# Computational notebook: a nanobody against a DUF2442 domain-containing protein

Target, a bacterial DUF2442 domain-containing protein: MYWDVVEARVLGTLEFAVTFADGLSGKVKILPTHLYGVFEKLRDPDFFKELRVTDGFVSWPGDIDIAPDAMYREIKSKGTWVLE

Starting nanobody, numbered sequentially from its first residue: QVQLVESGGGLVQVGGSLRLSCVVSGSVSSLNILGWYRQAPGKRREMVADINVYGLRAYAGSVKGRFTISRDNAKKTSYLQMNNVKPEDTGVYYCRLESDGDYWGQGTQVTVSS

The structures and binding effects below are all computed estimates, and only experiments could confirm them.

## 1. Y54D and L56T

The first mutant changed two CDR2 residues of the starting design. Y54 hydrogen-bonded to the target's H34 and to the backbone of its E84, and also lay against L83. L56 sat among the target's F39, L42, W60 and I66. With both mutations, predicted binding was greatly reduced, and the starting design remained the best design so far. The model gave no dependable placement for either new side chain. Threonine is smaller and more polar than leucine, and aspartate brings a negative charge; either could have hurt, and this mutant cannot separate them.

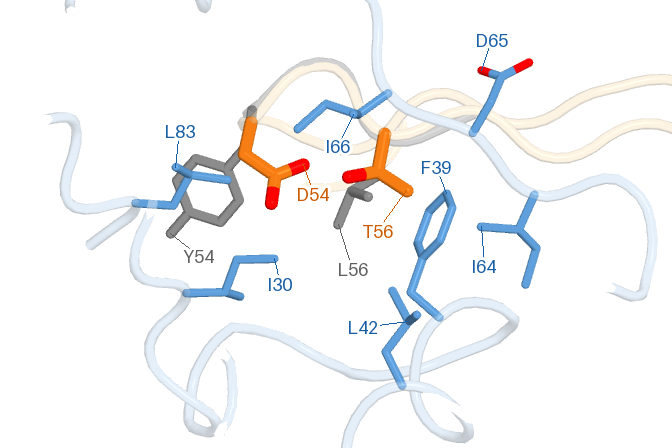
Y54D and L56T laid onto the earlier design's pose, with the old side chains gray, the new ones orange and target residues including F39, L42, I66 and L83 blue. The close-ups each come from a single predicted structure, whose polar contacts are dashed; some don't hold up in repeat predictions, and the text doesn't count them.

## 2. L56Y

This mutant changed only L56, the CDR2 leucine surrounded by the target's F39, L42, W60 and I66. The mutation was predicted to be strongly deleterious, so L56 stayed. No reliable pose emerged for Y56. Tyrosine is bulkier than leucine and carries a polar hydroxyl, so it probably suited this greasy site poorly.

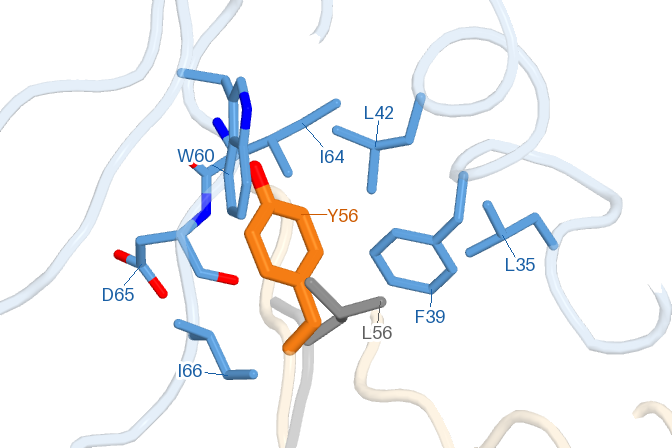
L56Y laid onto the earlier design's pose, near the target's F39, L42, W60 and I66.

## 3. N52S and Y54H

Both mutations fell in CDR2. N52 rested on the target's F39, while Y54 made its contacts with H34, L83 and E84. Predicted binding was essentially unchanged, and the best design so far was kept. S52 gained a hydrogen bond to the target's H34, whereas H54 lost those of Y54 and settled against H34, W81 and L83. Gains and losses may roughly have cancelled.

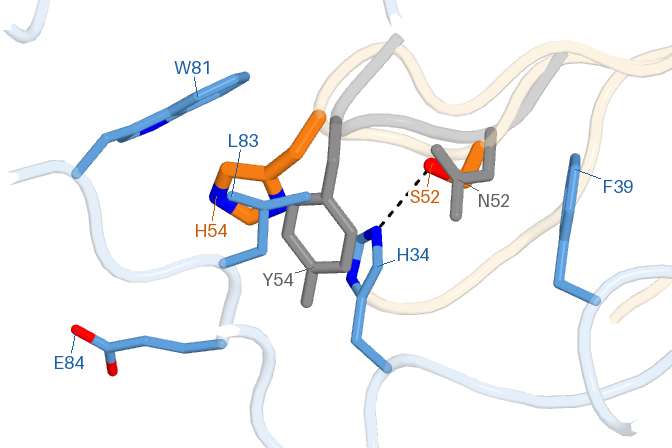
N52S and Y54H beside the target's H34, F39, W81, L83 and E84.

## 4. R57Y

R57, also in CDR2, formed a salt bridge with the target's D65, paired with it backbone to backbone, and lay against A67. Replacing it with tyrosine ranked far worse, and R57 was retained. The modelled position of Y57 was not trustworthy. Tyrosine has no positive charge to offer D65, which likely explains at least part of the loss.

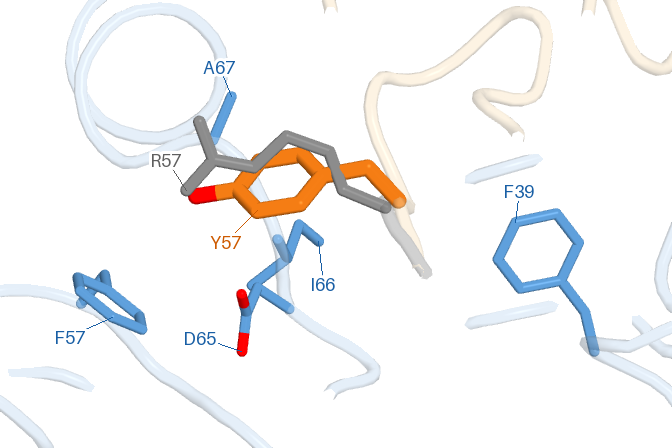
R57Y near the target's F57, D65, I66 and A67.

## 5. Y54H

Here the histidine mutation was made alone, replacing the Y54 that touched the target's H34, L83 and E84. It was predicted to be neutral, and the best design so far did not change. H54 kept the hydrogen bond to H34 and the packing on all three residues, but lost the bond to the backbone of E84. Histidine is also a polar ring, which may be why it substituted so evenly.

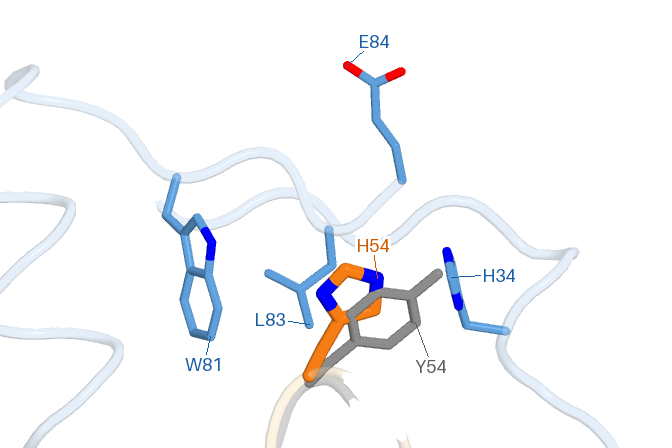
Y54H beside the target's H34, W81, L83 and E84.

## 6. L56E

L56 was changed again, this time to glutamate, in the same setting of target residues F39, L42, W60 and I66. The mutant ranked far worse and was set aside. E56 had no dependable modelled placement. A negative charge is costly to bury among hydrophobic side chains, a probable cause here.

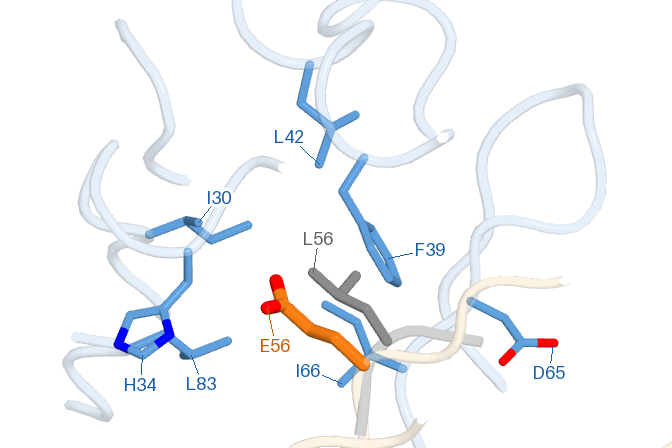
L56E laid onto the earlier design's pose, near the target's I30, F39, L42 and I66.

## 7. Y54V

This mutation replaced Y54, with its hydrogen bonds to the target's H34 and the backbone of E84, by a small hydrophobic residue. Predicted binding was improved, and the mutant became the best design so far, carrying V54 forward. V54 gave up both hydrogen bonds and the contact with E84 but still packed on H34 and L83. Meanwhile, the side chain of the binder's N52 gained a hydrogen bond to the backbone of H34. A compact, greasy side chain probably suits L83, and the new N52 bond may have helped.

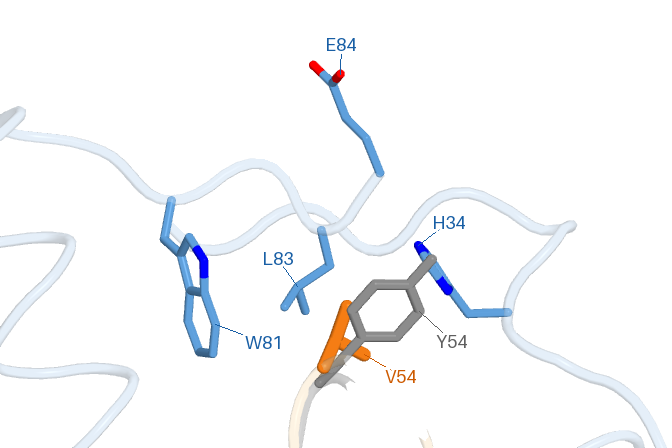
Y54V beside the target's H34, W81, L83 and E84.

## 8. A58Y

A58, in CDR2, sat against the target's V38 and F39. Its mutation to tyrosine ranked worse, so alanine stayed. Y58 still touched V38 and F39 and added D63, while the binder's D50 lost its contact with V38. The much larger side chain may have disturbed its surroundings.

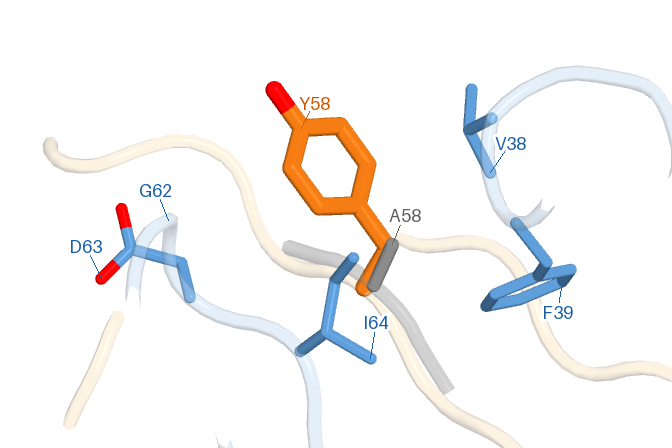
A58Y near the target's V38, F39, G62, D63 and I64.

## 9. R57K

Lysine replaced R57, the partner of the target's D65, this time keeping the positive charge. Even so, predicted binding was greatly reduced, and arginine was kept. K57 retained the backbone pairing with D65 but lost the salt bridge and the packing on D65 and A67. The backbone pairing between the binder's G55 and A67 went too, despite new contacts from L31 to H34 and D50 to F39. Positive charge alone evidently did not replace arginine in the model.

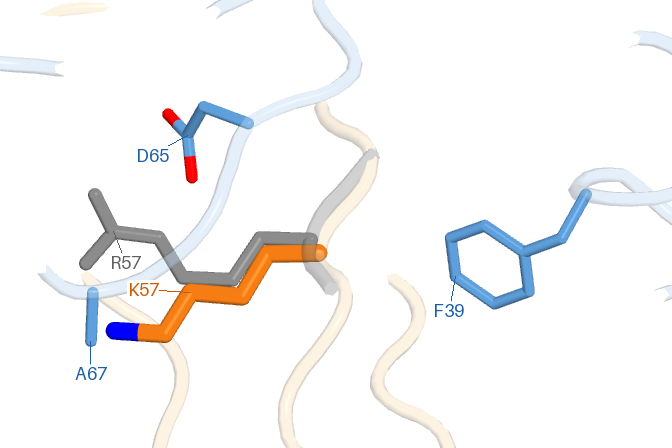
R57K near the target's F39, D65 and A67.

## 10. L31N and G101R

L31, in CDR1, made a backbone hydrogen bond to the target's Y36; G101, in CDR3, had no steady target contact. The double mutant was predicted to be beneficial and became the best design so far, with N31 and R101 both carried forward. N31 kept the backbone bond and added side-chain hydrogen bonds to H34 and the backbone of T33. R101 remained without a steady contact, and N32 lost its backbone bond to Y36. Asparagine's polar side chain offers a plausible reason for the gain, but the mutations were never separated.

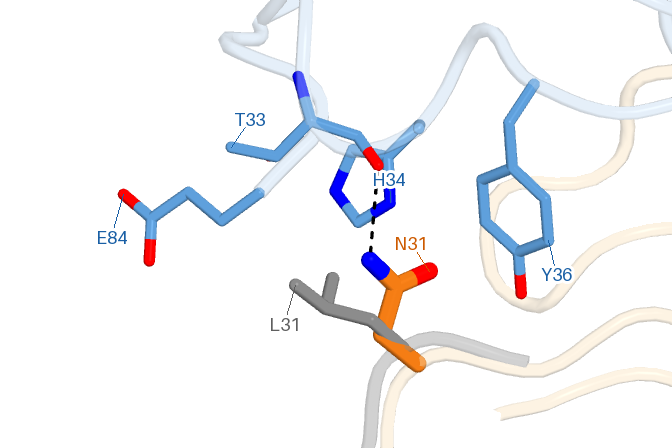
L31N beside the target's T33, H34, Y36 and E84.

## 11. V53I

V53, in CDR2, only grazed the target's H34. Its mutation to isoleucine left predicted binding about the same, and the best design so far was unchanged. I53 made the same marginal contact. Swapping one hydrophobic side chain for a slightly larger one at the edge of the interface would be expected to matter little.

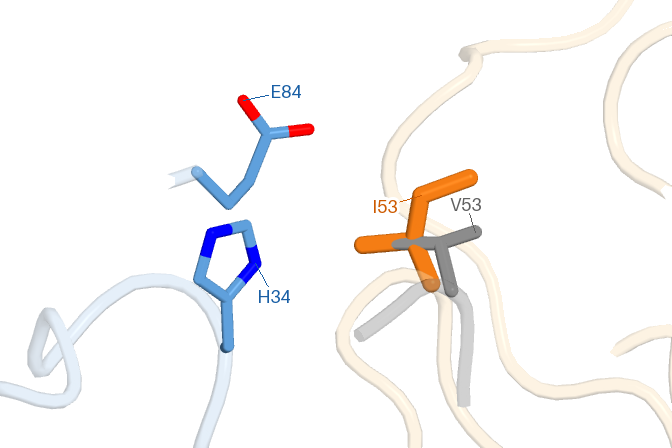
V53I near the target's H34 and E84.

## 12. I51W

I51, another CDR2 residue, had only a glancing contact with the target's F39. The tryptophan mutation ranked worse, and isoleucine stayed. W51 packed on A67 instead, and the binder's N32 regained its backbone hydrogen bond to Y36. These contacts do not explain the decline, though tryptophan's size may have strained the loop.

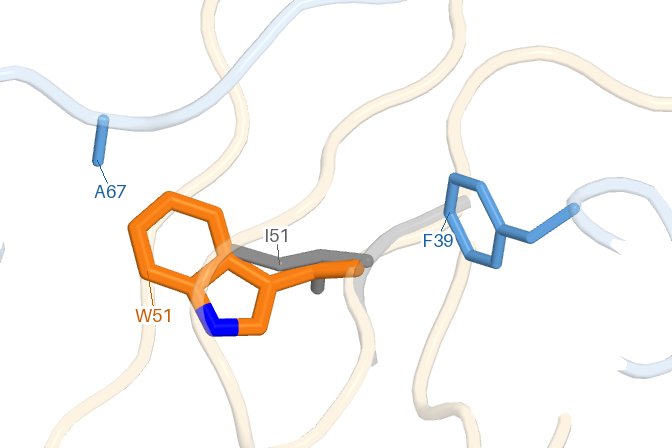
I51W near the target's F39 and A67.

## 13. Y59L

Y59, at the end of CDR2, reached the target's D63 through backbone-to-backbone pairing. Changing it to leucine was predicted to be deleterious, so tyrosine was retained. L59 kept that pairing and N32 regained its bond to Y36, but the pairing between the binder's G55 and the target's A67 disappeared. That loss may have contributed.

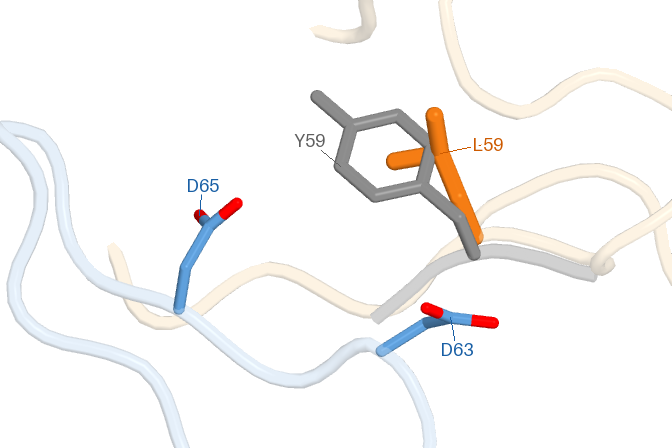
Y59L near the target's D63 and D65.

## 14. L56R

Arginine now took the place of L56, still enclosed by the target's F39, L42, W60 and I66. Predicted binding fell heavily, and leucine was kept. The model placed R56 without confidence. As with glutamate, burying a charge among hydrophobic residues is a likely penalty.

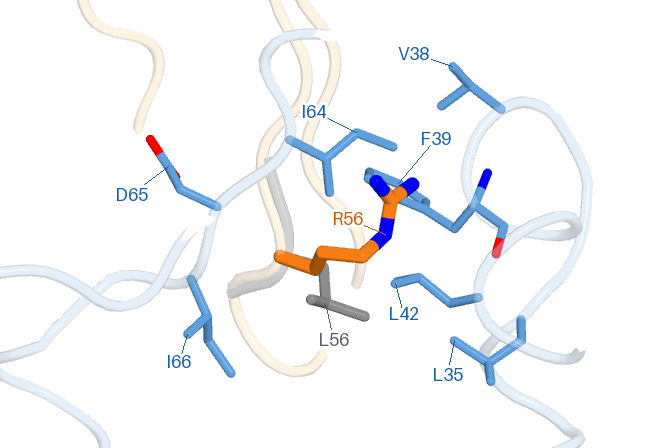
L56R laid onto the earlier design's pose, near the target's F39, L42, I64 and I66.

## 15. A58V

This mutant made a modest enlargement at A58, the residue resting on the target's V38 and F39. It ranked worse, leaving the best design so far in place. V58 held both contacts and gained one with I64. More contact did not mean better predicted binding; even this small increase in size may have been unwelcome.

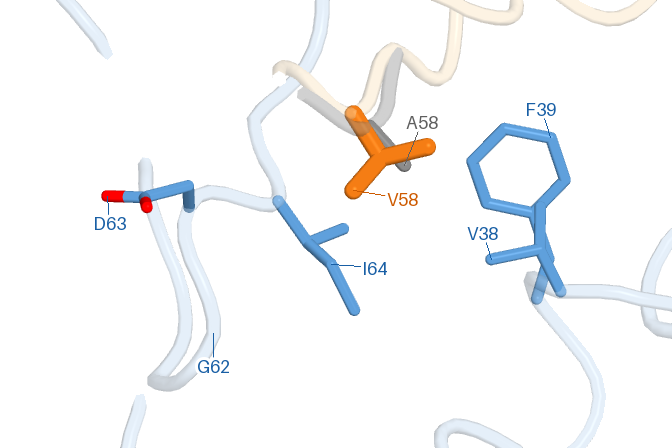
A58V near the target's V38, F39, D63 and I64.

## 16. L56K

Lysine was the next replacement for L56 and its contacts with the target's F39, L42, W60 and I66. The mutation was predicted to be strongly deleterious and was not kept. K56 found no trustworthy position. Its charge probably posed the same problem as arginine's.

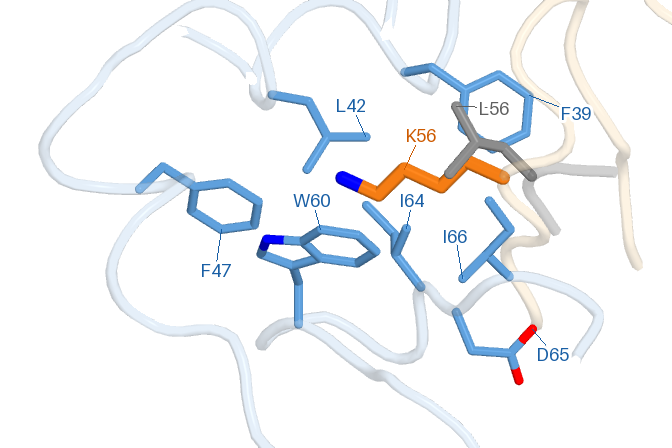
L56K laid onto the earlier design's pose, near the target's F39, L42, W60 and I66.

## 17. I51V and A58Q

I51 skimmed the target's F39, and A58 packed on V38 and F39. Together, the two mutations ranked far worse, and neither was retained. V51 behaved much as I51 had. Q58 hydrogen-bonded to the backbone of G62 and touched I64, but gave up V38 and F39. Losing that hydrophobic contact may have mattered, though the pair leaves the blame undivided.

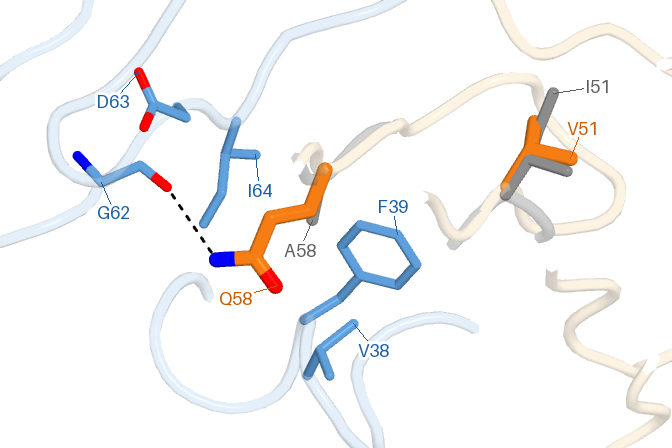
I51V and A58Q near the target's V38, F39, G62 and I64.

## 18. G55F

G55, in CDR2, paired backbone to backbone with the target's A67 and had no side chain to add. With phenylalanine there, predicted binding was improved, and F55 joined the best design so far. The pairing with A67 survived, and the new ring packed on A70 and W81. Added hydrophobic, aromatic contact is the likely reason.

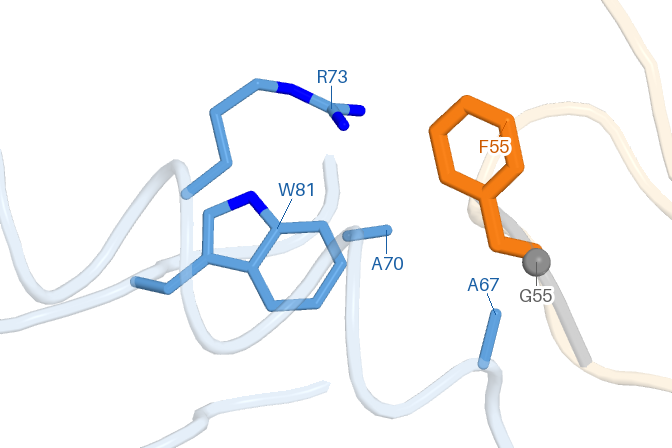
G55F near the target's A67, A70, R73 and W81.

## 19. I33S and A58L

I33, in CDR1, packed on the target's Y36 and F39; A58 lay against V38 and F39. The double mutant ranked far worse, and both original residues stayed. S33 barely reached Y36 and F39. L58 added D63 and I64 to its contacts, while D50 lost V38. Serine's small, polar side chain likely weakened the hydrophobic contact, but L58 may share the cost.

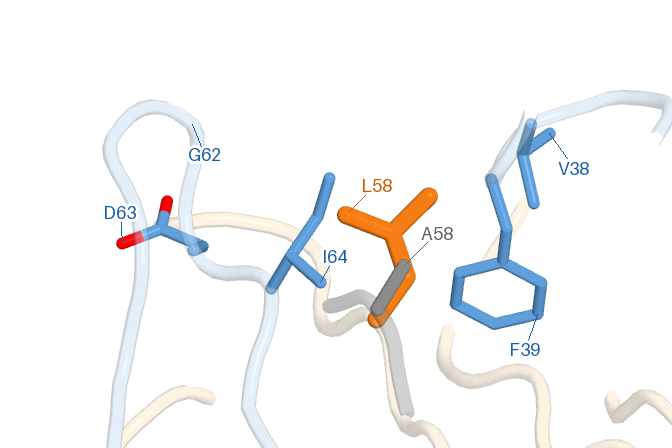
A58L near the target's V38, F39, D63 and I64.

## The overall best design

The G55F mutant finished as the overall best, combining Y54V, L31N, G101R and G55F. It ranked far better than the starting nanobody, with a confidently predicted interface.

Final nanobody: QVQLVESGGGLVQVGGSLRLSCVVSGSVSSNNILGWYRQAPGKRREMVADINVVFLRAYAGSVKGRFTISRDNAKKTSYLQMNNVKPEDTGVYYCRLESDRDYWGQGTQVTVSS

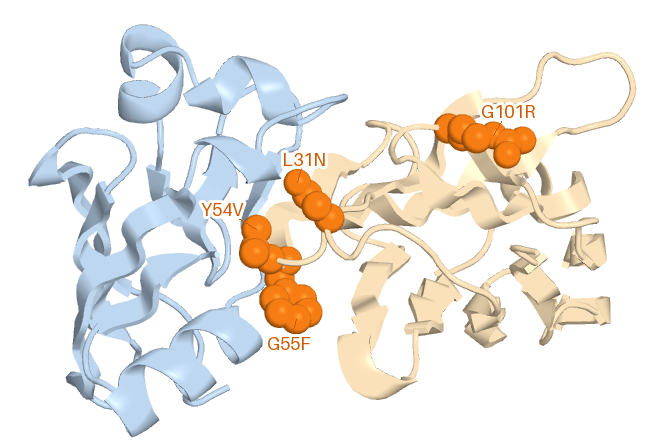
The whole final complex, with the target pale blue, the binder pale orange and the side chains that differ from the start shown as orange spheres.

## What this target wants from a binder

The predictions favor a CDR2-centered interface. Position 56 needs leucine among the target's F39, L42, W60 and I66: tyrosine, glutamate, arginine and lysine each ranked far worse alone, as did threonine alongside Y54D. Position 57 needs arginine for D65; neither tyrosine nor lysine sufficed.

Position 58 favors small alanine against V38 and F39. Valine and tyrosine each ranked worse, while glutamine and leucine failed only in double mutants, so their own shares are uncertain.

Near H34 and L83, valine at 54 was favored over tyrosine, while histidine merely matched tyrosine. Phenylalanine at 55 is favored for reaching A70 and W81. Asparagine at 31 looks promising beside T33 and H34, though it arrived with G101R.

Tyrosine at 59 and isoleucine at 51 are best left alone, since Y59L and I51W ranked worse. Isoleucine at 33 also seems worth keeping, though serine there was tested only with A58L. Above all, the predictions advise against charge at 56 and extra bulk at 58, even where bulk adds contacts.